# Recognizing a Methyltransferase Surface: A Minibinder Case Study

The target is the bacterial ribosomal RNA large subunit methyltransferase E.

Target sequence: MNKGNSRYDRHDSYYRRAKKDGYVARSIYKLEEIDDALKLVKRGDCVLDLGCAPGSWLQYVVHKVGSDKGAVVGIDLLEVALAFGKHVKIIQGDAFEIDPHELRPSHASEDATGPYFDVVLSDMAPNTTGIKSVDQDRSLALCEHALYLAVKMLKPGGNFCVKILEGGGIQNYVKIARNAFDTVKIKRPKGTRVGSMETYVVGLNLKPGIDPDTLW

Starting binder sequence: MDIFKDYDIMVAVDDDIYDVESDADVAGVDVPADAEIATVYVSDKAGKEQASGGYGPDDPDNIVFNAADGADEDALREFVEEIVERLKEMKEAN

Co-folded model of the target and the binder:
Amino acid sequence: MNKGNSRYDRHDSYYRRAKKDGYVARSIYKLEEIDDALKLVKRGDCVLDLGCAPGSWLQYVVHKVGSDKGAVVGIDLLEVALAFGKHVKIIQGDAFEIDPHELRPSHASEDATGPYFDVVLSDMAPNTTGIKSVDQDRSLALCEHALYLAVKMLKPGGNFCVKILEGGGIQNYVKIARNAFDTVKIKRPKGTRVGSMETYVVGLNLKPGIDPDTLW
Amino acid sequence: MDIFKDYDIMVAVDDDIYDVESDADVAGVDVPADAEIATVYVSDKAGKEQASGGYGPDDPDNIVFNAADGADEDALREFVEEIVERLKEMKEAN
């Protein structure tokens, strides 16, 4: 619940609430660490959050972009049971099948066409089978679709961040991402072991004129 | 054989990524004294990952190595461990 600013600053509030909730804290903390290091999201940005349920990354970016000029669109097959302001649009649906026009942010006119976003984020993960190679292949497929959507939906100069399982083709994924973005980084939040399944690929500054259908 | 000839090699030091095609390219990788993690990725010429390995902050004295099914595991392990050791030596020289 909202408490007056005289009680807490933003950083202290995150850690107290996150520590109490445990899992939510770790997920927000990972995105905050990446954003602090790479300046992924700015106040006023329009952000697309792919795989936004249960809402950890959504909560972070909603706060970061602010309601004055910022906007957030989230999409997930699962419902998000959190309430947000008018600058946030949450869609329960399949990001792979949705009409891109449906992703337009709340502040866009009904006839606006893309690209809409300054940032595209994806923390989509497959249902784990426990079989390493199968889970890696499924994760890679999600990441490939996320990159396609990012290139399609980002304004030139926009940023991209995707969770990927290591060992399933990260080198080739990075090569493809470098064709679309000026800079590509691999980020491993604190506590990540070498060879860990979870890592993040970050694309910074989408190049102008990239055709998403020619990336692969 | 000559791993650089038969494979594509990528080195990541913290967030920074280097394509390396020779021992001289490896020597040119920037490994700051405060670097926490380094990883070597090996793919075949078709882009399919064959092996990876590296070190990180949780167990910096050990090199982790992984190989894909069907990879030339013994040769790639030797190569990856050699490159990772060189990266560790380059870090310590700073």

Every structure here is a computed model, and every change in binding is a structure predictor's judgment of the variant's interface, not a laboratory measurement.

## 1. I9L + S43Y

The starting design is the first parent. Its Ile9, on the first strand, makes only slight contact with the target's Gln171. Ser43, on the third strand, hydrogen-bonds to the same glutamine through both its backbone and its side chain. The variant makes residue 9 leucine and residue 43 tyrosine.

The variant is predicted to diminish binding by a large margin, so the parent stays. The model finds no dependable placement for it, and its new contacts cannot be read. Tyrosine's bulk may suit poorly a site held by a small polar residue, though I9L could share the blame.

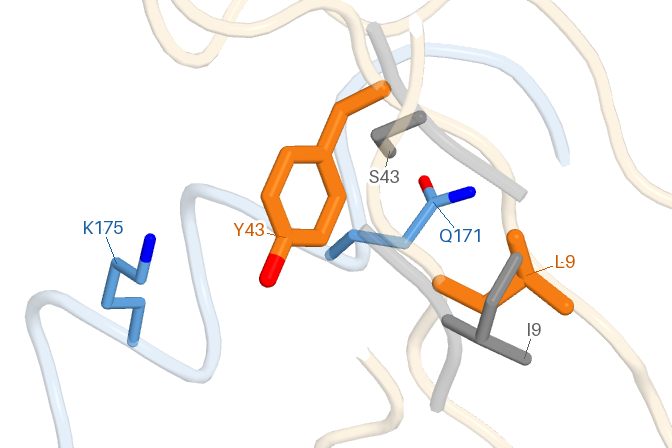
Close-up of S43Y and I9L near the target's Gln171 and Lys175, with the old side chains gray, the new ones orange and the target's residues blue. Dashes in these pictures mark polar contacts in a single prediction; some don't hold up in repeat predictions, and the text doesn't count them.

## 2. M10K + I37V + G54P

Met10 lies on the binder's first strand against the target's Gln171 and Val174. Ile37, in a loop, rests against Arg188 and Val194 of the target, and Gly54, on the fourth strand, grazes Val194. The mutations bring in lysine, valine and proline respectively.

This variant strongly underperforms in silico, and the parent is retained. Again there is no trustworthy pose to compare. One plausible cost is lysine's charge, placed where methionine offered a greasy surface to Val174, but three mutations came together and none can be singled out.

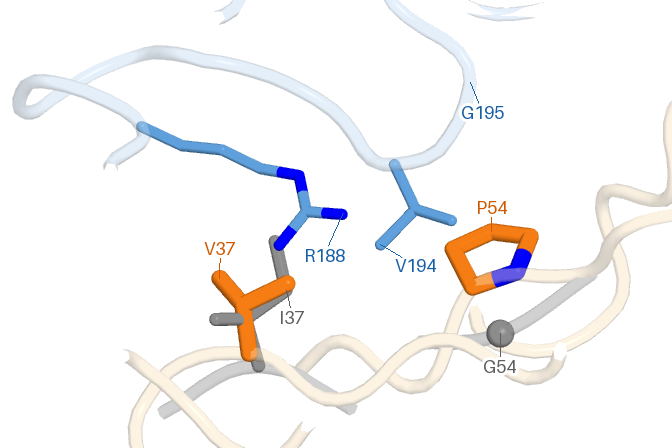
Close-up of I37V and G54P, with the variant laid onto the earlier design's pose, beside the target's Arg188, Val194 and Gly195.

## 3. I37V + E49R

Ile37 is replaced by valine once more, now alongside a mutation at Glu49. That loop residue sits against the target's Gly167, and its side chain hydrogen-bonds to the backbone of Gly169. Arginine takes its place.

The variant is disfavored by the calculation, plainly though not drastically, and the parent is unchanged. The new contacts are too uncertain to interpret. E49R reverses the charge at a position that had a hydrogen bond, which may hurt, but the effect of I37V is not separated from it.

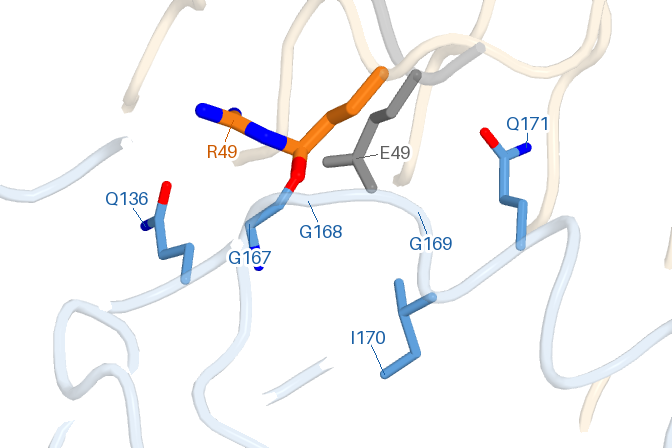
Close-up of E49R near the target's Gln136 and the stretch from Gly167 to Gln171.

## 4. I37R + Y55F

Position 37 now receives arginine in place of the isoleucine that touches the target's Arg188 and Val194. On the fourth strand, Tyr55, which has only slight contact with Val194, becomes phenylalanine.

Predicted affinity increases clearly, and this variant becomes the parent. Arg37 still lies against the target's Arg188, despite their like charges, while Phe55 has no lasting contact. Elsewhere, the binder loses Asp8's salt bridge with Lys175, Thr39's hydrogen bond to Arg188 and Val64's contact with Val194. The listed contacts therefore do not explain the gain, and credit cannot be divided between the two mutations.

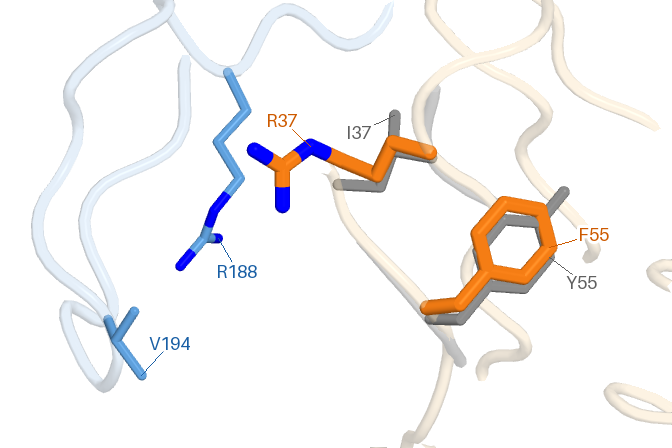
Close-up of I37R and Y55F beside the target's Arg188 and Val194.

## 5. I17D + S43V

Ile17, on the second strand, is buried among the target's Val174, Arg178, Val184, Lys185 and Ile186, and its backbone hydrogen-bonds to Arg178. Ser43 keeps its two hydrogen bonds to Gln171. The variant places aspartate at 17 and valine at 43.

It is far inferior by the score, and the parent stands. No reliable pose emerges. Small, charged aspartate probably cannot replace isoleucine's contact with the target's hydrophobic side chains, even with Arg178 and Lys185 nearby. S43V may add to the predicted loss.

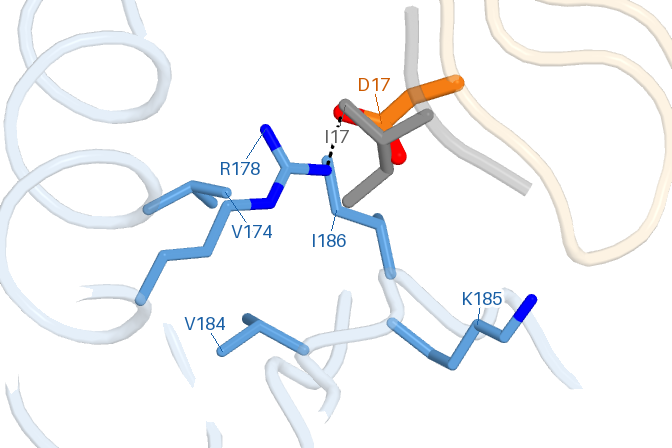
Close-up of I17D among the target's Val174, Arg178, Val184, Lys185 and Ile186.

## 6. M10H + E49N

This variant exchanges Met10, in contact with the target's Gln171 and Val174, for histidine. It also exchanges Glu49, which lies against Gly167, for the shorter, neutral asparagine.

Binding is predicted to fall sharply, leaving the parent in place. The contacts of both new residues remain unresolved. Histidine is more polar than methionine and may be a poorer partner for Val174, but the accompanying loss of Glu49 prevents a firm assignment.

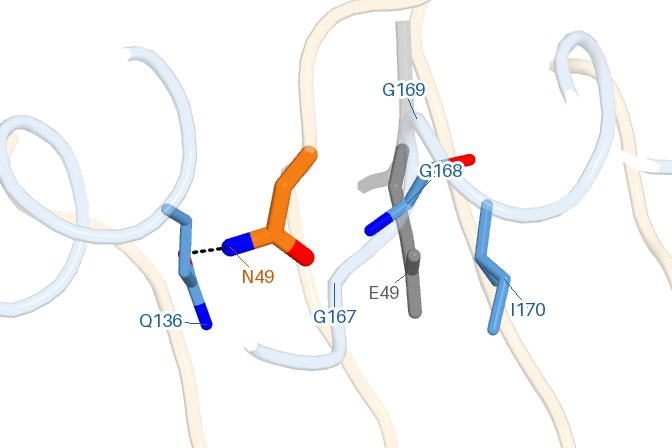
Close-up of E49N near the target's Gln136 and the stretch from Gly167 to Ile170.

## 7. V42S + S43L

Two neighbors on the third strand change together. Val42 only brushes the target's Gln171, whereas Ser43 hydrogen-bonds to it through backbone and side chain. They become serine and leucine.

The calculation disfavors the variant heavily, so the parent carries on. It offers no firm model of the new interface. Leucine's side chain cannot hydrogen-bond to Gln171 as serine's does, which is a likely part of the cost, although V42S is not tested separately.

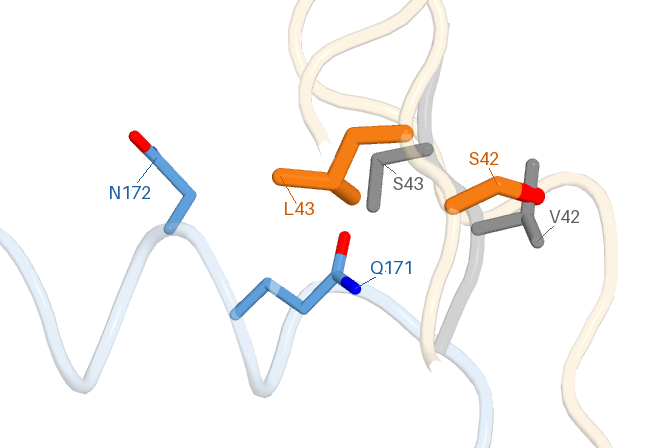
Close-up of S43L and V42S near the target's Gln171 and Asn172.

## 8. D15E + D19S

Asp15, in a loop, touches the target's Lys185, pairs with Ile186 backbone to backbone, and forms a salt bridge with Lys187. Asp19, on the second strand, forms a salt bridge with Arg178. Glutamate and serine replace them.

The score is essentially unchanged, and the parent is kept. Glu15 preserves the backbone pairing and the salt bridge, and also lies against Lys187. Ser19 merely grazes Arg178. Keeping the negative charge at 15 may explain why that position tolerates its mutation, while losing the salt bridge at 19 has no clear predicted cost in this pair.

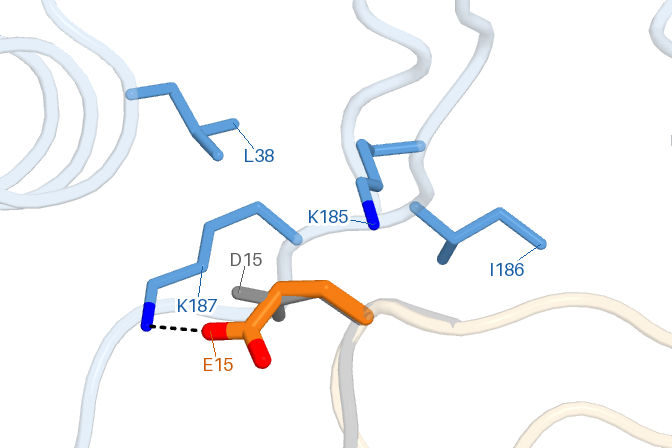
Close-up of D15E near the target's Leu38, Lys185, Ile186 and Lys187.

## 9. D14G + R37V

Asp14, a loop residue with slight contact to the target's Ile186, becomes glycine. Arg37, which rests against Arg188 in the current parent, becomes valine.

This variant is inferior by the score, and the parent survives. Yet Gly14 makes the same slight contact, Val37 still lies against Arg188, and Thr39 gains a hydrogen bond to that arginine. The visible contacts do not account for the predicted loss. It agrees with the earlier result for arginine at 37, but D14G keeps the comparison from being clean.

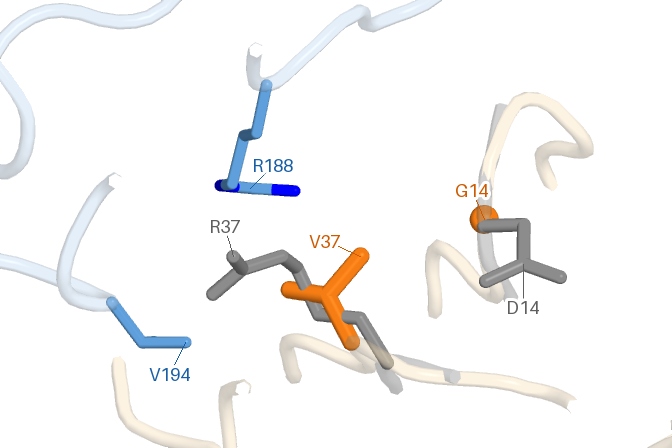
Close-up of R37V and D14G beside the target's Arg188 and Val194.

## 10. I17H + G54D

Position 17 changes again, from the isoleucine surrounded by Val174, Arg178, Val184, Lys185 and Ile186 to histidine. Gly54, which has no lasting target contact in this parent, becomes aspartate.

The variant outperforms the parent in silico and replaces it. His17 stays against Val174, Arg178 and Val184, and it hydrogen-bonds to Arg178 and to the backbone of Val184. It gives up contact with Lys185 and Ile186. Asp54 shows no steady contact. Histidine's mix of aromatic surface and polarity probably suits this mixed site, though G54D may contribute.

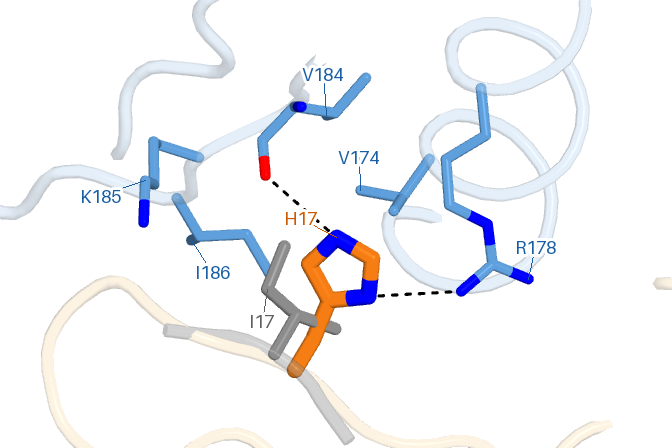
Close-up of I17H among the target's Val174, Arg178, Val184, Lys185 and Ile186.

## 11. M10T + S43N

Threonine replaces Met10, the first-strand residue facing the target's Gln171 and Val174. Asparagine replaces Ser43, with its two hydrogen bonds to Gln171.

Predicted affinity decreases greatly, and the parent remains. The model does not place the variant with confidence. Threonine is smaller and more polar than methionine, so it may leave Val174 poorly covered. Whether asparagine helps or harms cannot be told from this pair.

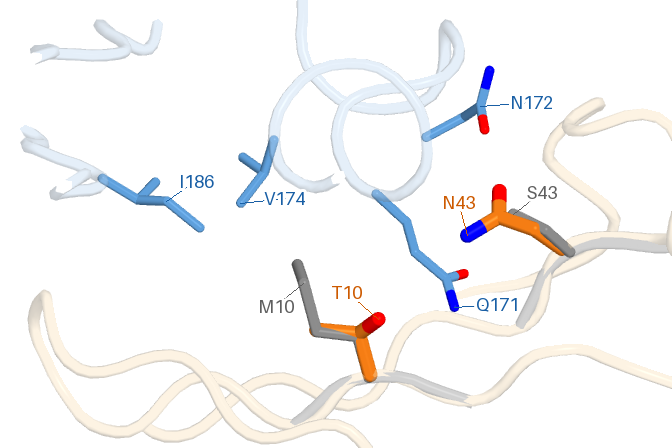
Close-up of M10T and S43N, with the variant laid onto the earlier design's pose, near the target's Gln171, Asn172, Val174 and Ile186.

## 12. E36A + E49Q

Both mutations remove a negative charge from a binder loop. Glu36 lightly touches the target's Lys190 and becomes alanine. Glu49 lies against Gly167, with its side chain hydrogen-bonded to the backbone of Gly169, and becomes glutamine.

The variant is predicted to bind less well, and the parent is untouched. Ala36 has no steady contact. Gln49 keeps its place against Gly167 but loses the hydrogen bond to Gly169. That loss offers a plausible reason, with E36A as a possible second one.

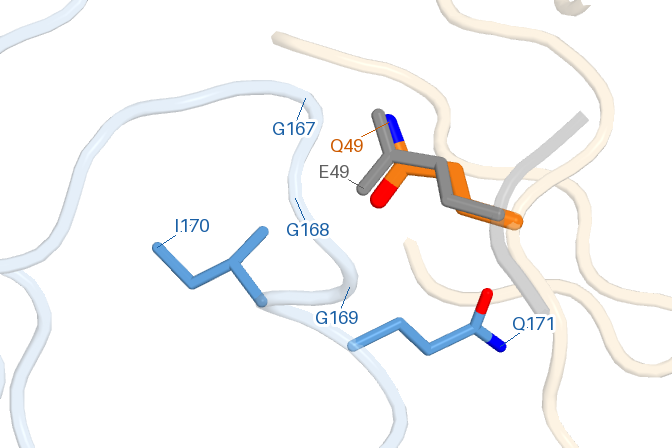
Close-up of E49Q near the target's Gly167, Gly168, Gly169, Ile170 and Gln171.

## 13. M10E + E36Q

Met10, still against the target's Gln171 and Val174, is exchanged for glutamate. Glu36, with its light contact to Lys190, is exchanged for glutamine.

The score drops steeply, so the parent continues. Neither new residue can be placed reliably. A negative charge is probably a poor substitute for methionine's hydrophobic surface beside Val174, though the contribution of E36Q is unknown.

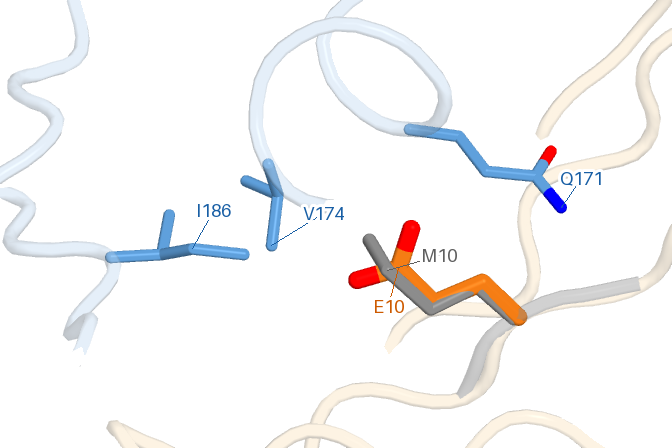
Close-up of M10E, with the variant laid onto the earlier design's pose, near the target's Gln171, Val174 and Ile186.

## 14. H17V + E49G

His17, in contact with Val174, Arg178 and Val184 and hydrogen-bonded to the last two, becomes valine. Glu49, with its contact to Gly167 and hydrogen bond to the backbone of Gly169, becomes glycine.

Binding is predicted to weaken severely, and the parent holds its place. Val17 touches Arg178 and Ile186, with a backbone hydrogen bond to Arg178, while Gly49 has no steady contact. The whole pose shifts: Gln50 gains hydrogen bonds to the backbones of Gly168 and Gly169, but Ser43 loses both of its bonds to Gln171. Valine lacks histidine's polar side chain and glycine has no side chain to offer, so either mutation may contribute.

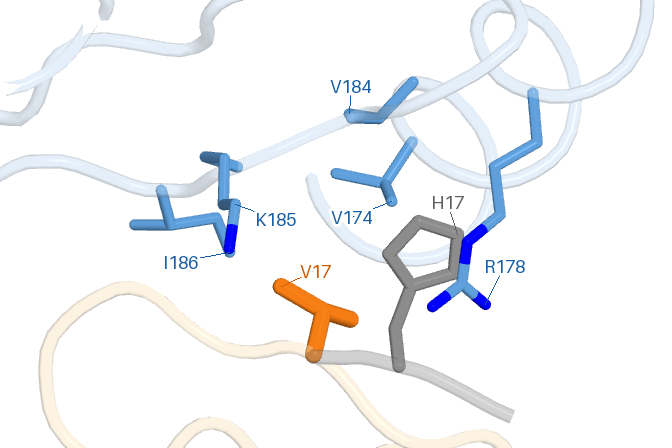
Close-up of H17V among the target's Val174, Arg178, Val184, Lys185 and Ile186.

## 15. A12L + S43N + G56A

Ala12, on the first strand, just reaches the target's Ile186 and becomes leucine. Ser43, doubly hydrogen-bonded to Gln171, becomes asparagine. Gly56, a loop residue without lasting contact, becomes alanine.

The variant is strongly favored by the calculation and becomes the parent. Leu12 now covers Ile186 and Arg188. Asn43 hydrogen-bonds to Gln171 and to the backbone of Gly168, and Ala56 grazes Val194. The pose also shifts, bringing Met10 against Ile170 instead of Val174. Leucine's larger hydrophobic surface and asparagine's polar side chain both fit the new contacts, but the gain belongs to the three mutations together.

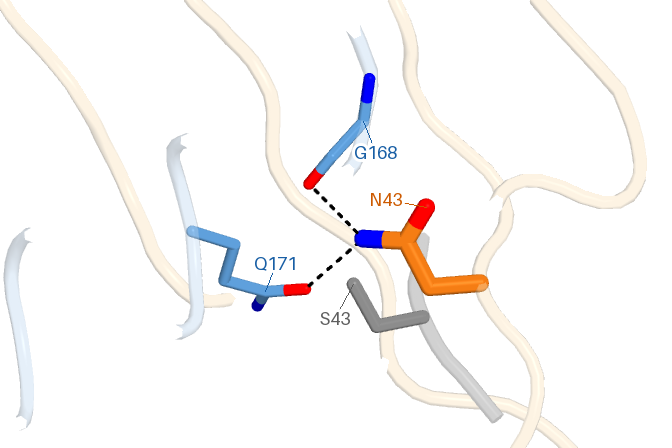
Close-up of S43N beside the target's Gly168 and Gln171.

## 16. F4Y + V64M + N66D

Phe4, in a loop, and Asn66, on the fifth strand, have no steady target contact in the parent. Val64, also on the fifth strand, lies against Val194. They become tyrosine, aspartate and methionine respectively.

The calculation finds no meaningful difference, and the parent is retained. Tyr4 remains without contact, Met64 reaches Gly195 as well as Val194, and Asp66 forms a salt bridge with Lys132. Arg37 also touches Thr192. These added contacts bring no clear predicted benefit, and the model does not show why.

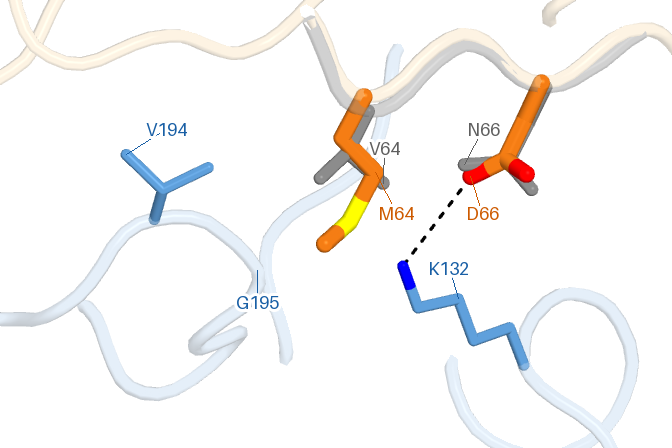
Close-up of V64M and N66D, with the old binder laid onto the new pose, near the target's Lys132, Val194 and Gly195.

## The final design

The best design is the parent left standing, the variant from the fifteenth trial. It carries A12L, I17H, I37R, S43N, G54D, Y55F and G56A, and its predicted binding is far superior to that of the starting design.

Final binder sequence: MDIFKDYDIMVLVDDDHYDVESDADVAGVDVPADAERATVYVNDKAGKEQASGDFAPDDPDNIVFNAADGADEDALREFVEEIVERLKEMKEAN

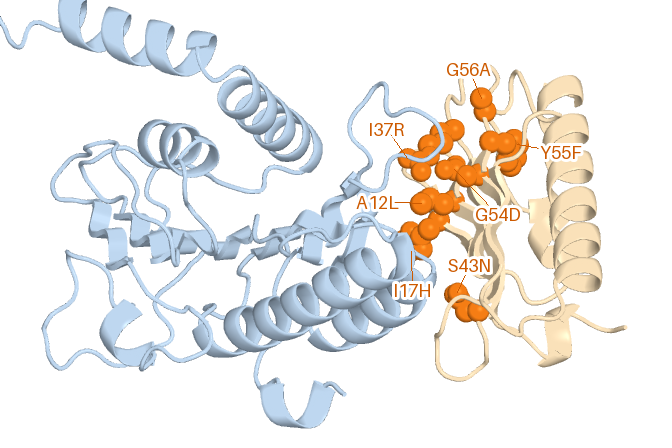
The whole final complex, with the target pale blue, the binder pale orange and the side chains that differ from the start shown as orange spheres.

## What this target wants from a binder

The predictions favor a hydrophobic first strand. Met10 meets Ile170 and Gln171 of the target, and its replacement by lysine, histidine, threonine or glutamate always accompanies a large predicted loss, though never as a lone mutation. Leucine at 12 appears useful against Ile186 and Arg188.

Position 17 seems to want a side chain that is both aromatic and polar. Histidine there meets Val174, Ile186 and Arg178, while aspartate and valine appear only in much weaker predicted variants. At 43, a compact polar residue looks best: asparagine bonds to Gln171 and the backbone of Gly168 in the final model, whereas tyrosine, valine and leucine all coincide with large losses. Asparagine also appears in one poor variant, beside M10T, so its benefit depends on context or on its companions.

Glutamate is the safest choice at 49, near the target's glycine-rich loop. Arginine, asparagine, glutamine and glycine all accompany predicted losses. Acidic residues at 15 and 19 match the target's Lys187 and Arg178, although the pair D15E and D19S changes little. Arginine at 37 is favored over isoleucine and valine in the combinations tried, for reasons the contacts leave unclear.

The main things to avoid are polar or charged replacements at 10, bulky or purely hydrophobic ones at 43, and loss of the glutamate at 49. Extra contacts at the edge, such as those of V64M and N66D, are no assurance of a better prediction.